Scientist: The target is a DUF2384 domain-containing protein from Cytophagales, and the binder is a 94-residue minibinder. All structures and binding effects discussed here are computed predictions; none is a laboratory measurement.
Target sequence: MATPSVRRGKVALPRGGFAHYEGSIRNKVALVYAAQAGVYIGTLFDAADLTGLHREQLAEMLSLSMKTLLRYQQENRRLGPASSEWLLKLIAIFRQGEIVFGSVDSFRAWLQKPAFGLGNQRPFDLLPTVSGMDLIADELSRIEYGTLA
Starting binder sequence: SASMLVDEDENGIISAQILKEDDELIEITADLDSEGGEAAFKAFKQVVVDILKEVAESEPIKIYVDADDDSEYVKETVSYAAEQLGVPLIYEND

Co-folded model of the target and the binder:
């Protein structure tokens, strides 16, 4: 008699926090090469864990359907260069934000409120594009090094 | 929410993947090409629904359907699960 098989397990495992990505995000050249090679979909799950943002929000910003997400997980496929770059830059921005604000939670809260140095836009609304993330990174640098924003 | 996608591969293996909010992945599979394939399919549908009802105790269920999928087993599985859970089917294309 044929019986269905059931398997259960966590998709993302803790892997040392931001340090796991140090080699990929330490500078622009490393990030470009990592993005060109492509990250696995597990990086999206890691990003959600590291940032405290919901996985569904990240998938939406990347324009990934749930079908594609589950398929890539099953096949252990690498994402394309643009999606990989976006994820790696998101992780890098949160690492920088953690340093500047003292915690990921404080940085995430800052993202939700209009920022004077960003034309009174919510920094959160700039996340969907790499160019928007670059604006956030510039603002974090100004805050960190004493330039009032 | 927990999201489910059902697929049948070229070898007659049907699978249901349920991704929970805490990133637990539950995969249910059955071989439909064996001599007992109809009995295997009936059991598969029941296991899928039983697990979805278990998951539904803690979070809402979303059932995704690949609009390009023409497998009758897949169609029947998602329709049955949607009926038993009282949730609509969500159609997506990439």
């Amino acid at each position: 008699m044929a019986t269905p098989s059931v398997r259960r397990g966590k998709v993302a495992l803790p892997r040392g926090g931001f340090a796991h990505y140090e080699g990929s995000i330490r500078n622009k050249v490393a990030l470009v090469y990592a993005a060109q090679a492509g990250v696995y979909i597990g990086t999206l799950f890691d990003a959600a864990d590291l940032t405290g943002l919901h996985r569904e929000q990240l998938a939406e910003m990347l324009s990934l359907s749930m079908k594609t997400l589950l398929r890539y997980q099953q096949e252990n496929r690498r994402l394309g260069p643009a999606s990989s770059e976006w994820l790696l830059k998101l992780i890098a921005i949160f690492r920088q934000g953690e340093i500047v604000f003292g915690s990921v939670d404080s940085f995430r809260a800052w993202l939700q409120k209009p920022a004077f140095g960003l034309g009174n836009q919510r920094p959160f609304d700039l996340l969907p594009t790499v160019s928007g993330m670059d604006l956030i990174a510039d603002e974090l640098s100004r805050i960190e090094y004493g330039t009032l924003a | 929410s927990a999201s489910m996608l059902v697929d049948e591969d070229e070898n007659g293996i049907i699978s249901a993947q349920i991704l929970k909010e805490d990133d637990e992945l539950i995969e249910i599979t059955a071989d439909l090409d064996s001599e007992g394939g109809e009995a295997a399919f009936k059991a598969f549908k029941q296991v899928v629904v039983d697990i979805l009802k278990e998951v539904a105790e803690s979070e809402p269920i979303k059932i995704y359907v690949d609009a390009d999928d023409d497998s009758e087993y897949v169609k029947e599985t998602v329709s049955y699960a949607a009926e038993q859970l009282g949730v609509p089917l969500i159609y997506e294309n990439d």
The first step is L5→W, on the binder's first strand. What does the larger aromatic do?

Colleague: It makes no clear predicted difference, so the starting design remains the parent sequence. L5 lies against the target's K67 and L70; W5 keeps both and adds M66. Elsewhere, D66 and D94 lose their packing on K67. The wider hydrophobic surface probably suits this spot about as well as leucine does.

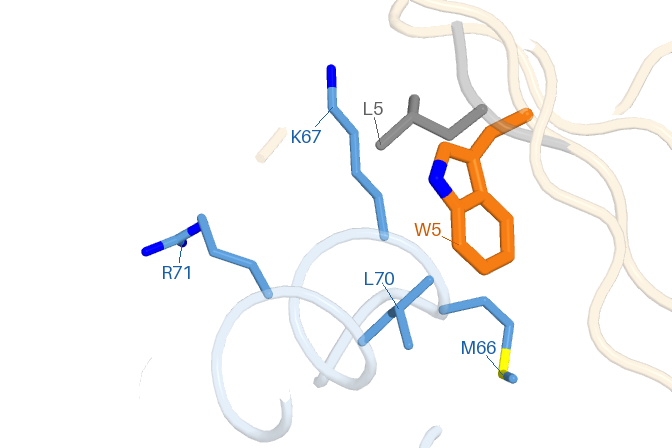
Close-up of L5→W, with the old side chain in gray, the new one in orange and the target's M66, K67, L70 and R71 in blue. Only one of the repeated predictions is pictured each time, with dashes for its possible hydrogen bonds; the discussion ignores those that don't recur across predictions.

Scientist: Next is D23→N, on the third strand. The shape is nearly the same, but the charge is gone. How does it fare?

Colleague: A large predicted gain, and N23 is carried forward. D23 pairs backbone to backbone with the target's V11, touches F45 and forms a salt bridge with R55. N23 keeps the pairing and the F45 contact but gives up the salt bridge. That loss can't explain a gain. One possible inference is that removing a negative charge eases crowding beside the binder's own D22 and E24.

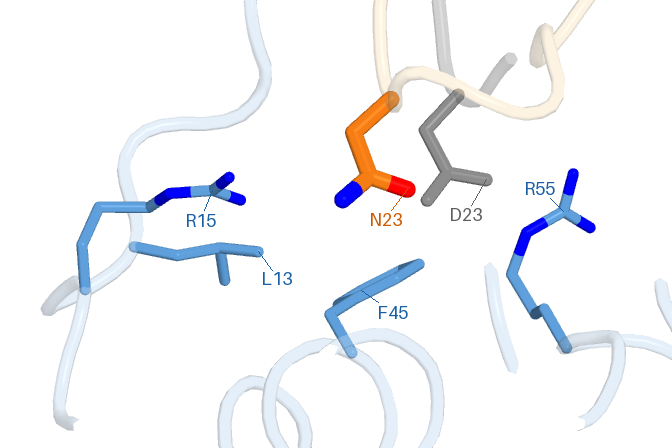
The D23→N site is shown with the target's L13, R15, F45 and R55.

Scientist: Now S1→Y/N23→Q, pairing a bulky ring at the first residue with a longer amide at 23. What happens?

Colleague: A large predicted loss, so the parent sequence keeps S1 and N23. S1 hydrogen-bonds to the target's E56 through both backbone and side chain; Y1 has only a backbone hydrogen bond to R55. Q23 keeps its pairing with V11 but no longer touches F45. Both new side chains are larger and may fit poorly, though the step can't say which one matters more.

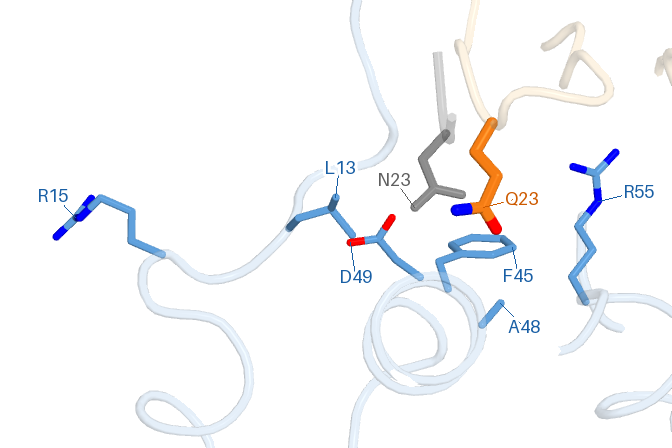
The N23→Q site is shown with the target's L13, R15, F45, A48, D49 and R55.

Scientist: The following step is E24→K/L25→V, on the same strand. One mutation reverses a charge and the other trims a hydrophobic side chain. What is the effect?

Colleague: A plain predicted loss; neither mutation is kept. E24 makes only slight contact with the target's R8, G9 and K10, while K24 rests on G9. V25 still pairs with the backbone of G9 but loses L25's packing on V11. Nearby, D22 loses its contacts with K10. A lysine close to R8 and K10 puts like charges together, which may contribute, but the two mutations aren't separated.

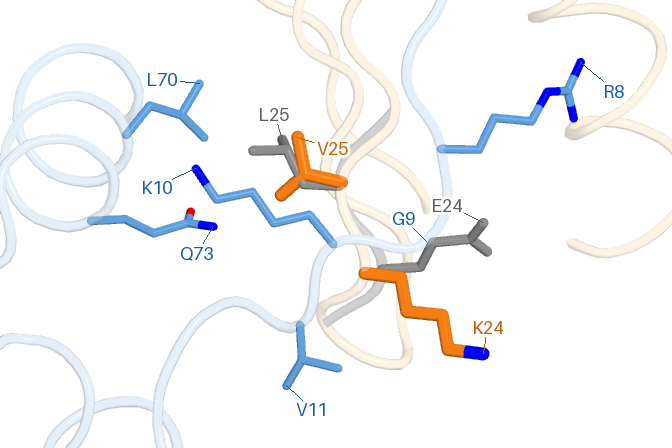
The E24→K/L25→V site is shown with the target's R8, G9, K10, V11, L70 and Q73.

Scientist: What about D66→K/N93→S? The first is on the fourth strand, the second in the loop near the end of the chain.

Colleague: A large predicted loss, and the parent sequence is unchanged. D66 packs on the target's K67 and forms a salt bridge with it, while N93 only grazes S65. The model places neither new residue reliably, so there are no new contacts to read. Lysine facing lysine should repel, which makes D66→K the likelier culprit, but that is an inference from a joint change.

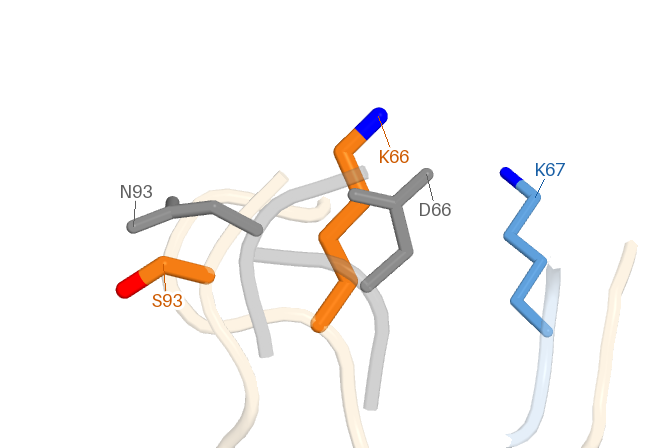
The D66→K/N93→S site is shown with the target's K67.

Scientist: Then comes E27→S by itself, on the third strand. How much does that glutamate matter?

Colleague: In this parent sequence, a great deal: the step is a large predicted loss. E27 pairs with the target's R7 along the backbone and also forms a salt bridge with it. S27 keeps only the backbone pairing. The lost charge attraction is a reasonable explanation, although S1 also loses its hydrogen bonds to E56 and Q17 its packing on L70.

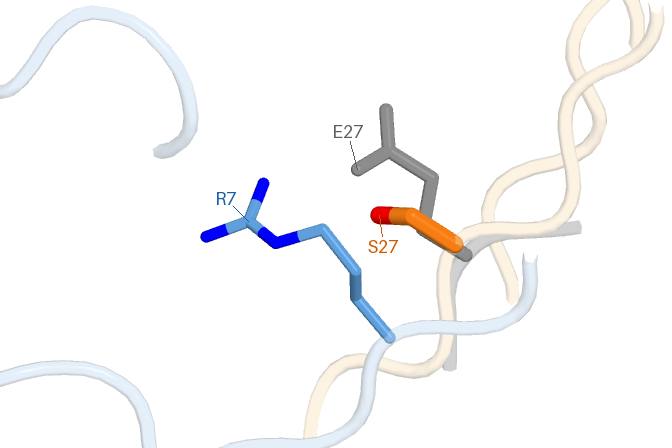
The E27→S site is shown with the target's R7.

Scientist: E92→A takes nearly the whole side chain off a residue on the fifth strand. What follows?

Colleague: Another large predicted loss, so E92 stays. Its side chain hydrogen-bonds to the backbone of the target's M66 and packs on S65. Alanine can't make that hydrogen bond, and the model gives A92 no reliable placement against the target. Losing the polar group probably costs the binder its hold here.

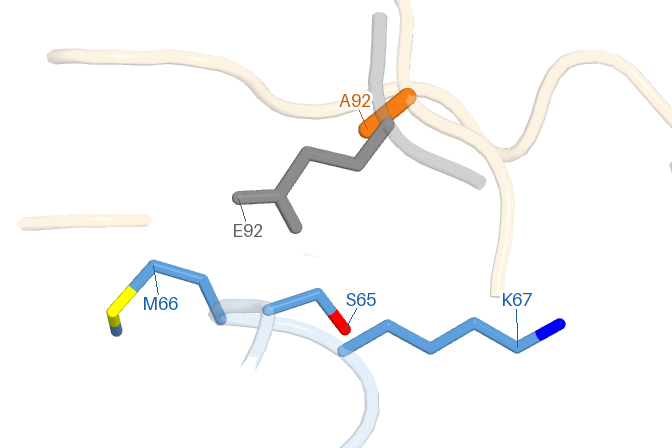
The E92→A site is shown with the target's S65, M66 and K67.

Scientist: S3→N, on the first strand, swaps a small polar side chain for a longer one. Does the extra reach count?

Colleague: It brings a plain predicted gain, and the parent sequence now carries N3 along with N23. S3 only packs on the target's M66. N3 keeps that contact and adds a hydrogen bond to R55. The longer amide likely reaches a polar partner that serine can't.

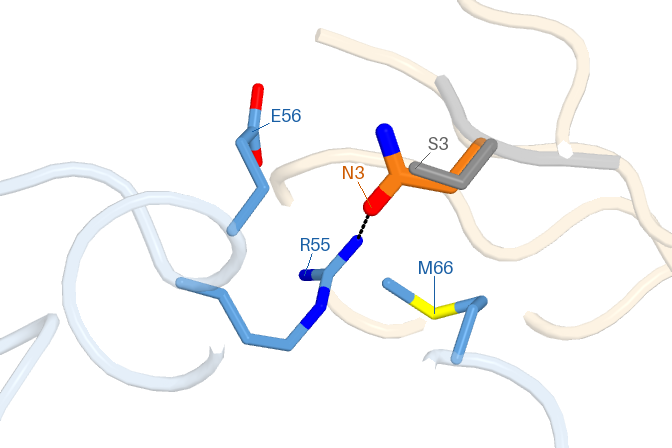
The S3→N site is shown with the target's R55, E56 and M66.

Scientist: E21→V/E92→D is next. One mutation puts a hydrophobic residue in a loop, and the other shortens the acid on the fifth strand.

Colleague: A large predicted loss; both positions stay as glutamate. E21 barely meets the target's H54 and R55, and V21 gains a backbone hydrogen bond to R55. D92 loses both the S65 packing and the hydrogen bond to M66's backbone, resting on K67 instead. The shorter acid may not reach far enough, but this step alone doesn't isolate it.

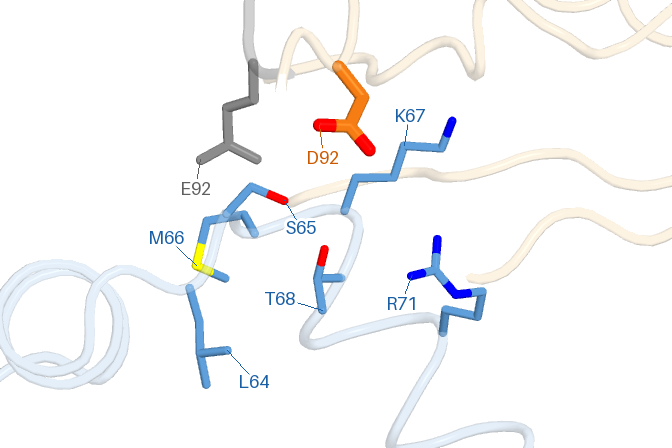
The E92→D site is shown with the target's L64, S65, M66, K67, T68 and R71.

Scientist: How about A39→E/D94→N? Position 39 is on the first helix, and 94 is the last residue.

Colleague: No clear predicted change, so the parent sequence stands. Neither A39 nor E39 has a steady contact with the target. D94 hydrogen-bonds to the target's S65 and T68 and packs on K67; N94 keeps S65 and K67 but drops T68. An amide can still serve as a polar partner here, which fits the small effect.

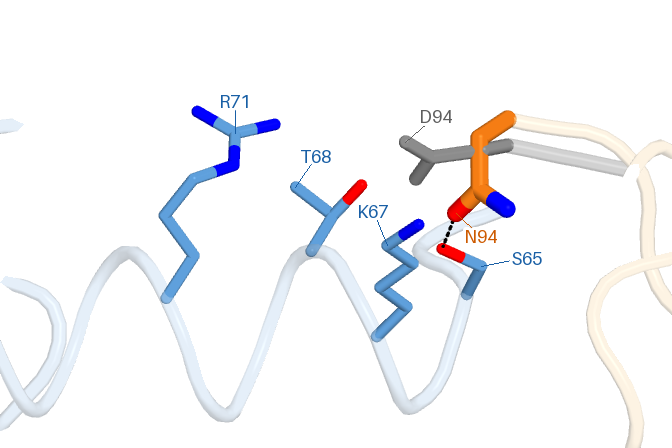
The D94→N site is shown with the target's S65, K67, T68 and R71.

Scientist: Q17→L puts a hydrophobic side chain on the second strand, facing the target's L70. What does the prediction say?

Colleague: A large loss, despite more local packing. Q17 rests on L70, and L17 touches both L70 and Q74. Meanwhile S1 loses its hydrogen bonds to the target's E56, and K62 loses its salt bridge with the same residue. The contacts at 17 don't explain the result; the damage shows up around E56. Q17 is retained.

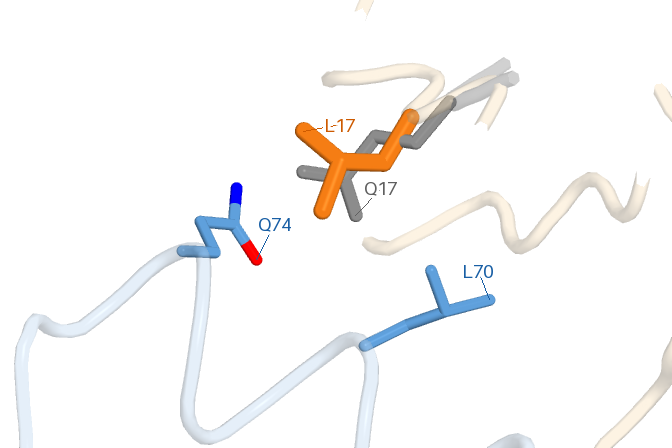
The Q17→L site is shown with the target's L70 and Q74.

Scientist: With K20→E/V47→I, a charge flips on the second strand and a first-helix side chain grows slightly. Where does that land?

Colleague: At a large predicted loss, with neither mutation adopted. Position 20 keeps its backbone hydrogen bond to the target's R55, and I47 still packs on P4 as V47 does. The visible damage is at N3, which loses both R55 and M66. Local contacts don't say why, and the two mutations can't be told apart.

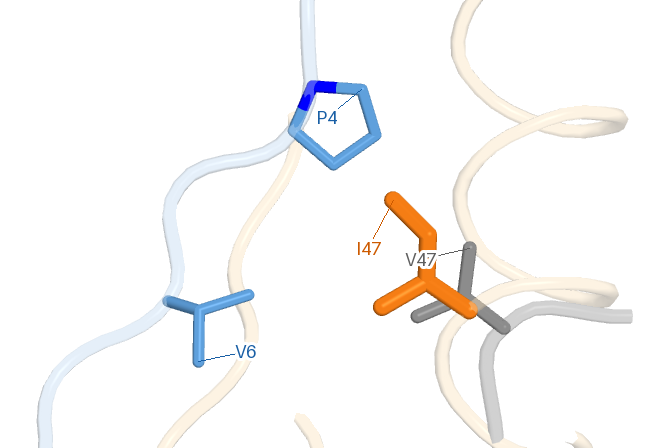
The V47→I site is shown with the target's P4 and V6.

Scientist: E92→D now comes without any partner. Is the shorter acid tolerated in this setting?

Colleague: No, it is a large predicted loss on its own, and E92 remains. D92 still packs on the target's S65 and hydrogen-bonds to the backbone of M66, and of K67 too. The contacts at 92 therefore don't account for the drop. Elsewhere, Q17 loses L70 and K62 loses its salt bridge with E56. A shorter side chain may disturb the fit, but that is only an inference.

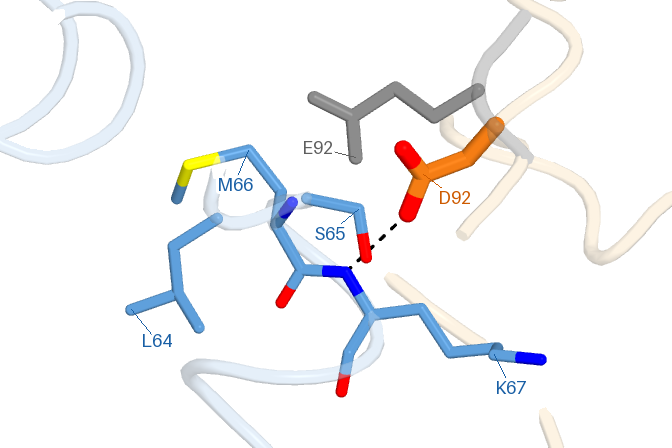
The E92→D site is shown with the target's L64, S65, M66 and K67.

Scientist: E27→S/E92→Q returns to two familiar positions. The serine is the one already seen, while the glutamine keeps glutamate's length without its charge.

Colleague: Together they give a plain predicted gain, and both enter the parent sequence beside N3 and N23. S27 keeps the backbone pairing with the target's R7 but not the salt bridge. Q92 retains E92's contacts with S65 and the backbone of M66, so length and polarity seem to suffice there. E27→S alone is a large loss in the earlier parent sequence, which lacks N3. Q92 may be what helps, but the changed background leaves that open.

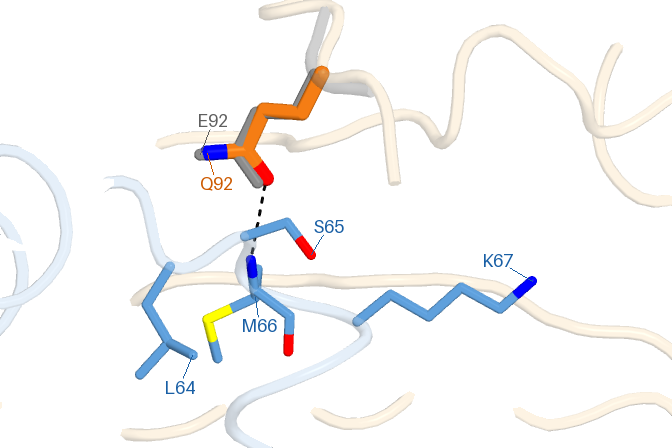
The E92→Q site is shown with the target's L64, S65, M66 and K67.

Scientist: E54→R reverses a charge on the first helix. What does that do?

Colleague: A plain predicted loss, so E54 is kept. E54 forms a salt bridge with the target's R8, whereas R54 has no steady contact. Arginine facing arginine should repel. E24 picks up a salt bridge with R8, but that evidently doesn't compensate.

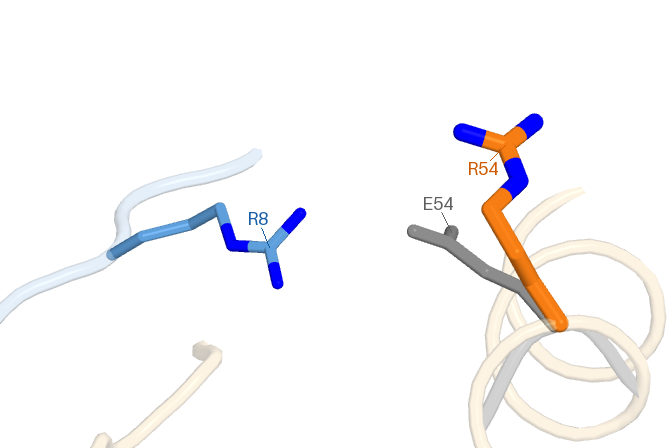
The E54→R site is shown with the target's R8.

Scientist: D22→E keeps the charge and lengthens the side chain, in the loop before the third strand. Is the acid alone enough?

Colleague: Apparently not; it is a large predicted loss, and D22 stays. D22 contacts the target's K10 through a backbone hydrogen bond and a salt bridge. E22 keeps only the first. The longer side chain seems to fit this spot less well, and S1 also loses its hydrogen bonds to E56.

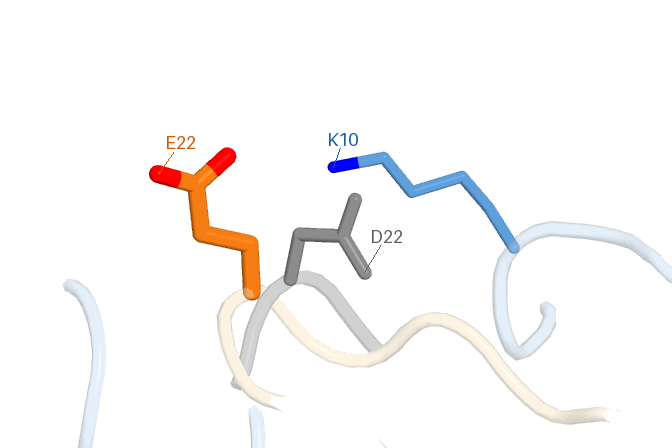
The D22→E site is shown with the target's K10.

Scientist: And Q92→D, which makes position 92 both shorter and charged?

Colleague: A large predicted loss, leaving Q92 in place. D92 hydrogen-bonds to the backbone of the target's M66 and K67 but loses Q92's packing on S65. N3 gains a hydrogen bond to E56, yet L19 no longer touches M66. Aspartate's shorter reach is again a plausible cause.

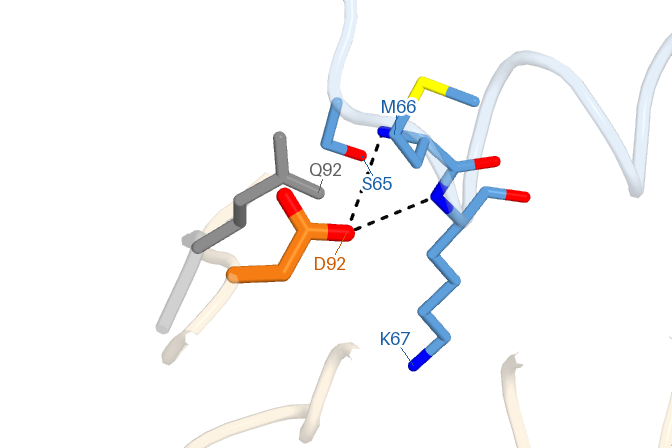
The Q92→D site is shown with the target's S65, M66 and K67.

Scientist: Which sequence is the overall best, then?

Colleague: The one carrying S3→N, D23→N, E27→S and E92→Q, a large predicted gain over the start.
Final binder sequence: SANMLVDEDENGIISAQILKEDNELISITADLDSEGGEAAFKAFKQVVVDILKEVAESEPIKIYVDADDDSEYVKETVSYAAEQLGVPLIYQND

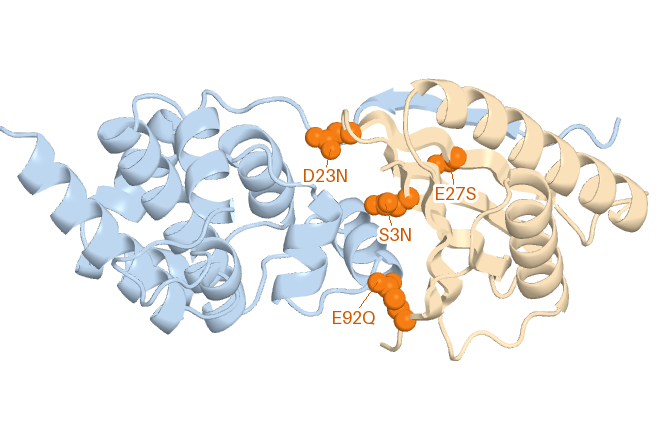
The whole final complex has the target in pale blue, the binder in pale orange and the side chains that differ from the start as orange spheres.

Scientist: What does this target want from a binder?

Colleague: The predictions favor a third strand, from 23 to 29, that pairs along the target's S5 to V11. Asparagine suits 23 better than aspartate; glutamine fails there, though only alongside S1→Y. L25 covers V11, but its valine swap is tested only with E24→K.

Around that strand, the target shows many positive charges, and acids answer them: D22 for K10, E54 for R8 and D66 for K67. Aspartate is favored over glutamate at 22, and arginine is disfavored at 54. Lysine at 66 looks poor too, though it is tested only with N93→S. Position 27 depends on context: serine loses alone but gains later with Q92.

On the other edge, 92 wants a long polar side chain. Glutamate and glutamine both serve, while alanine and aspartate lose. N3 reaches R55, Q17 is preferred to leucine, and position 5 accepts leucine or tryptophan against M66, K67 and L70. So the things to avoid are positive charges facing the basic patch, a short side chain at 92, and extra hydrophobic surface at 17.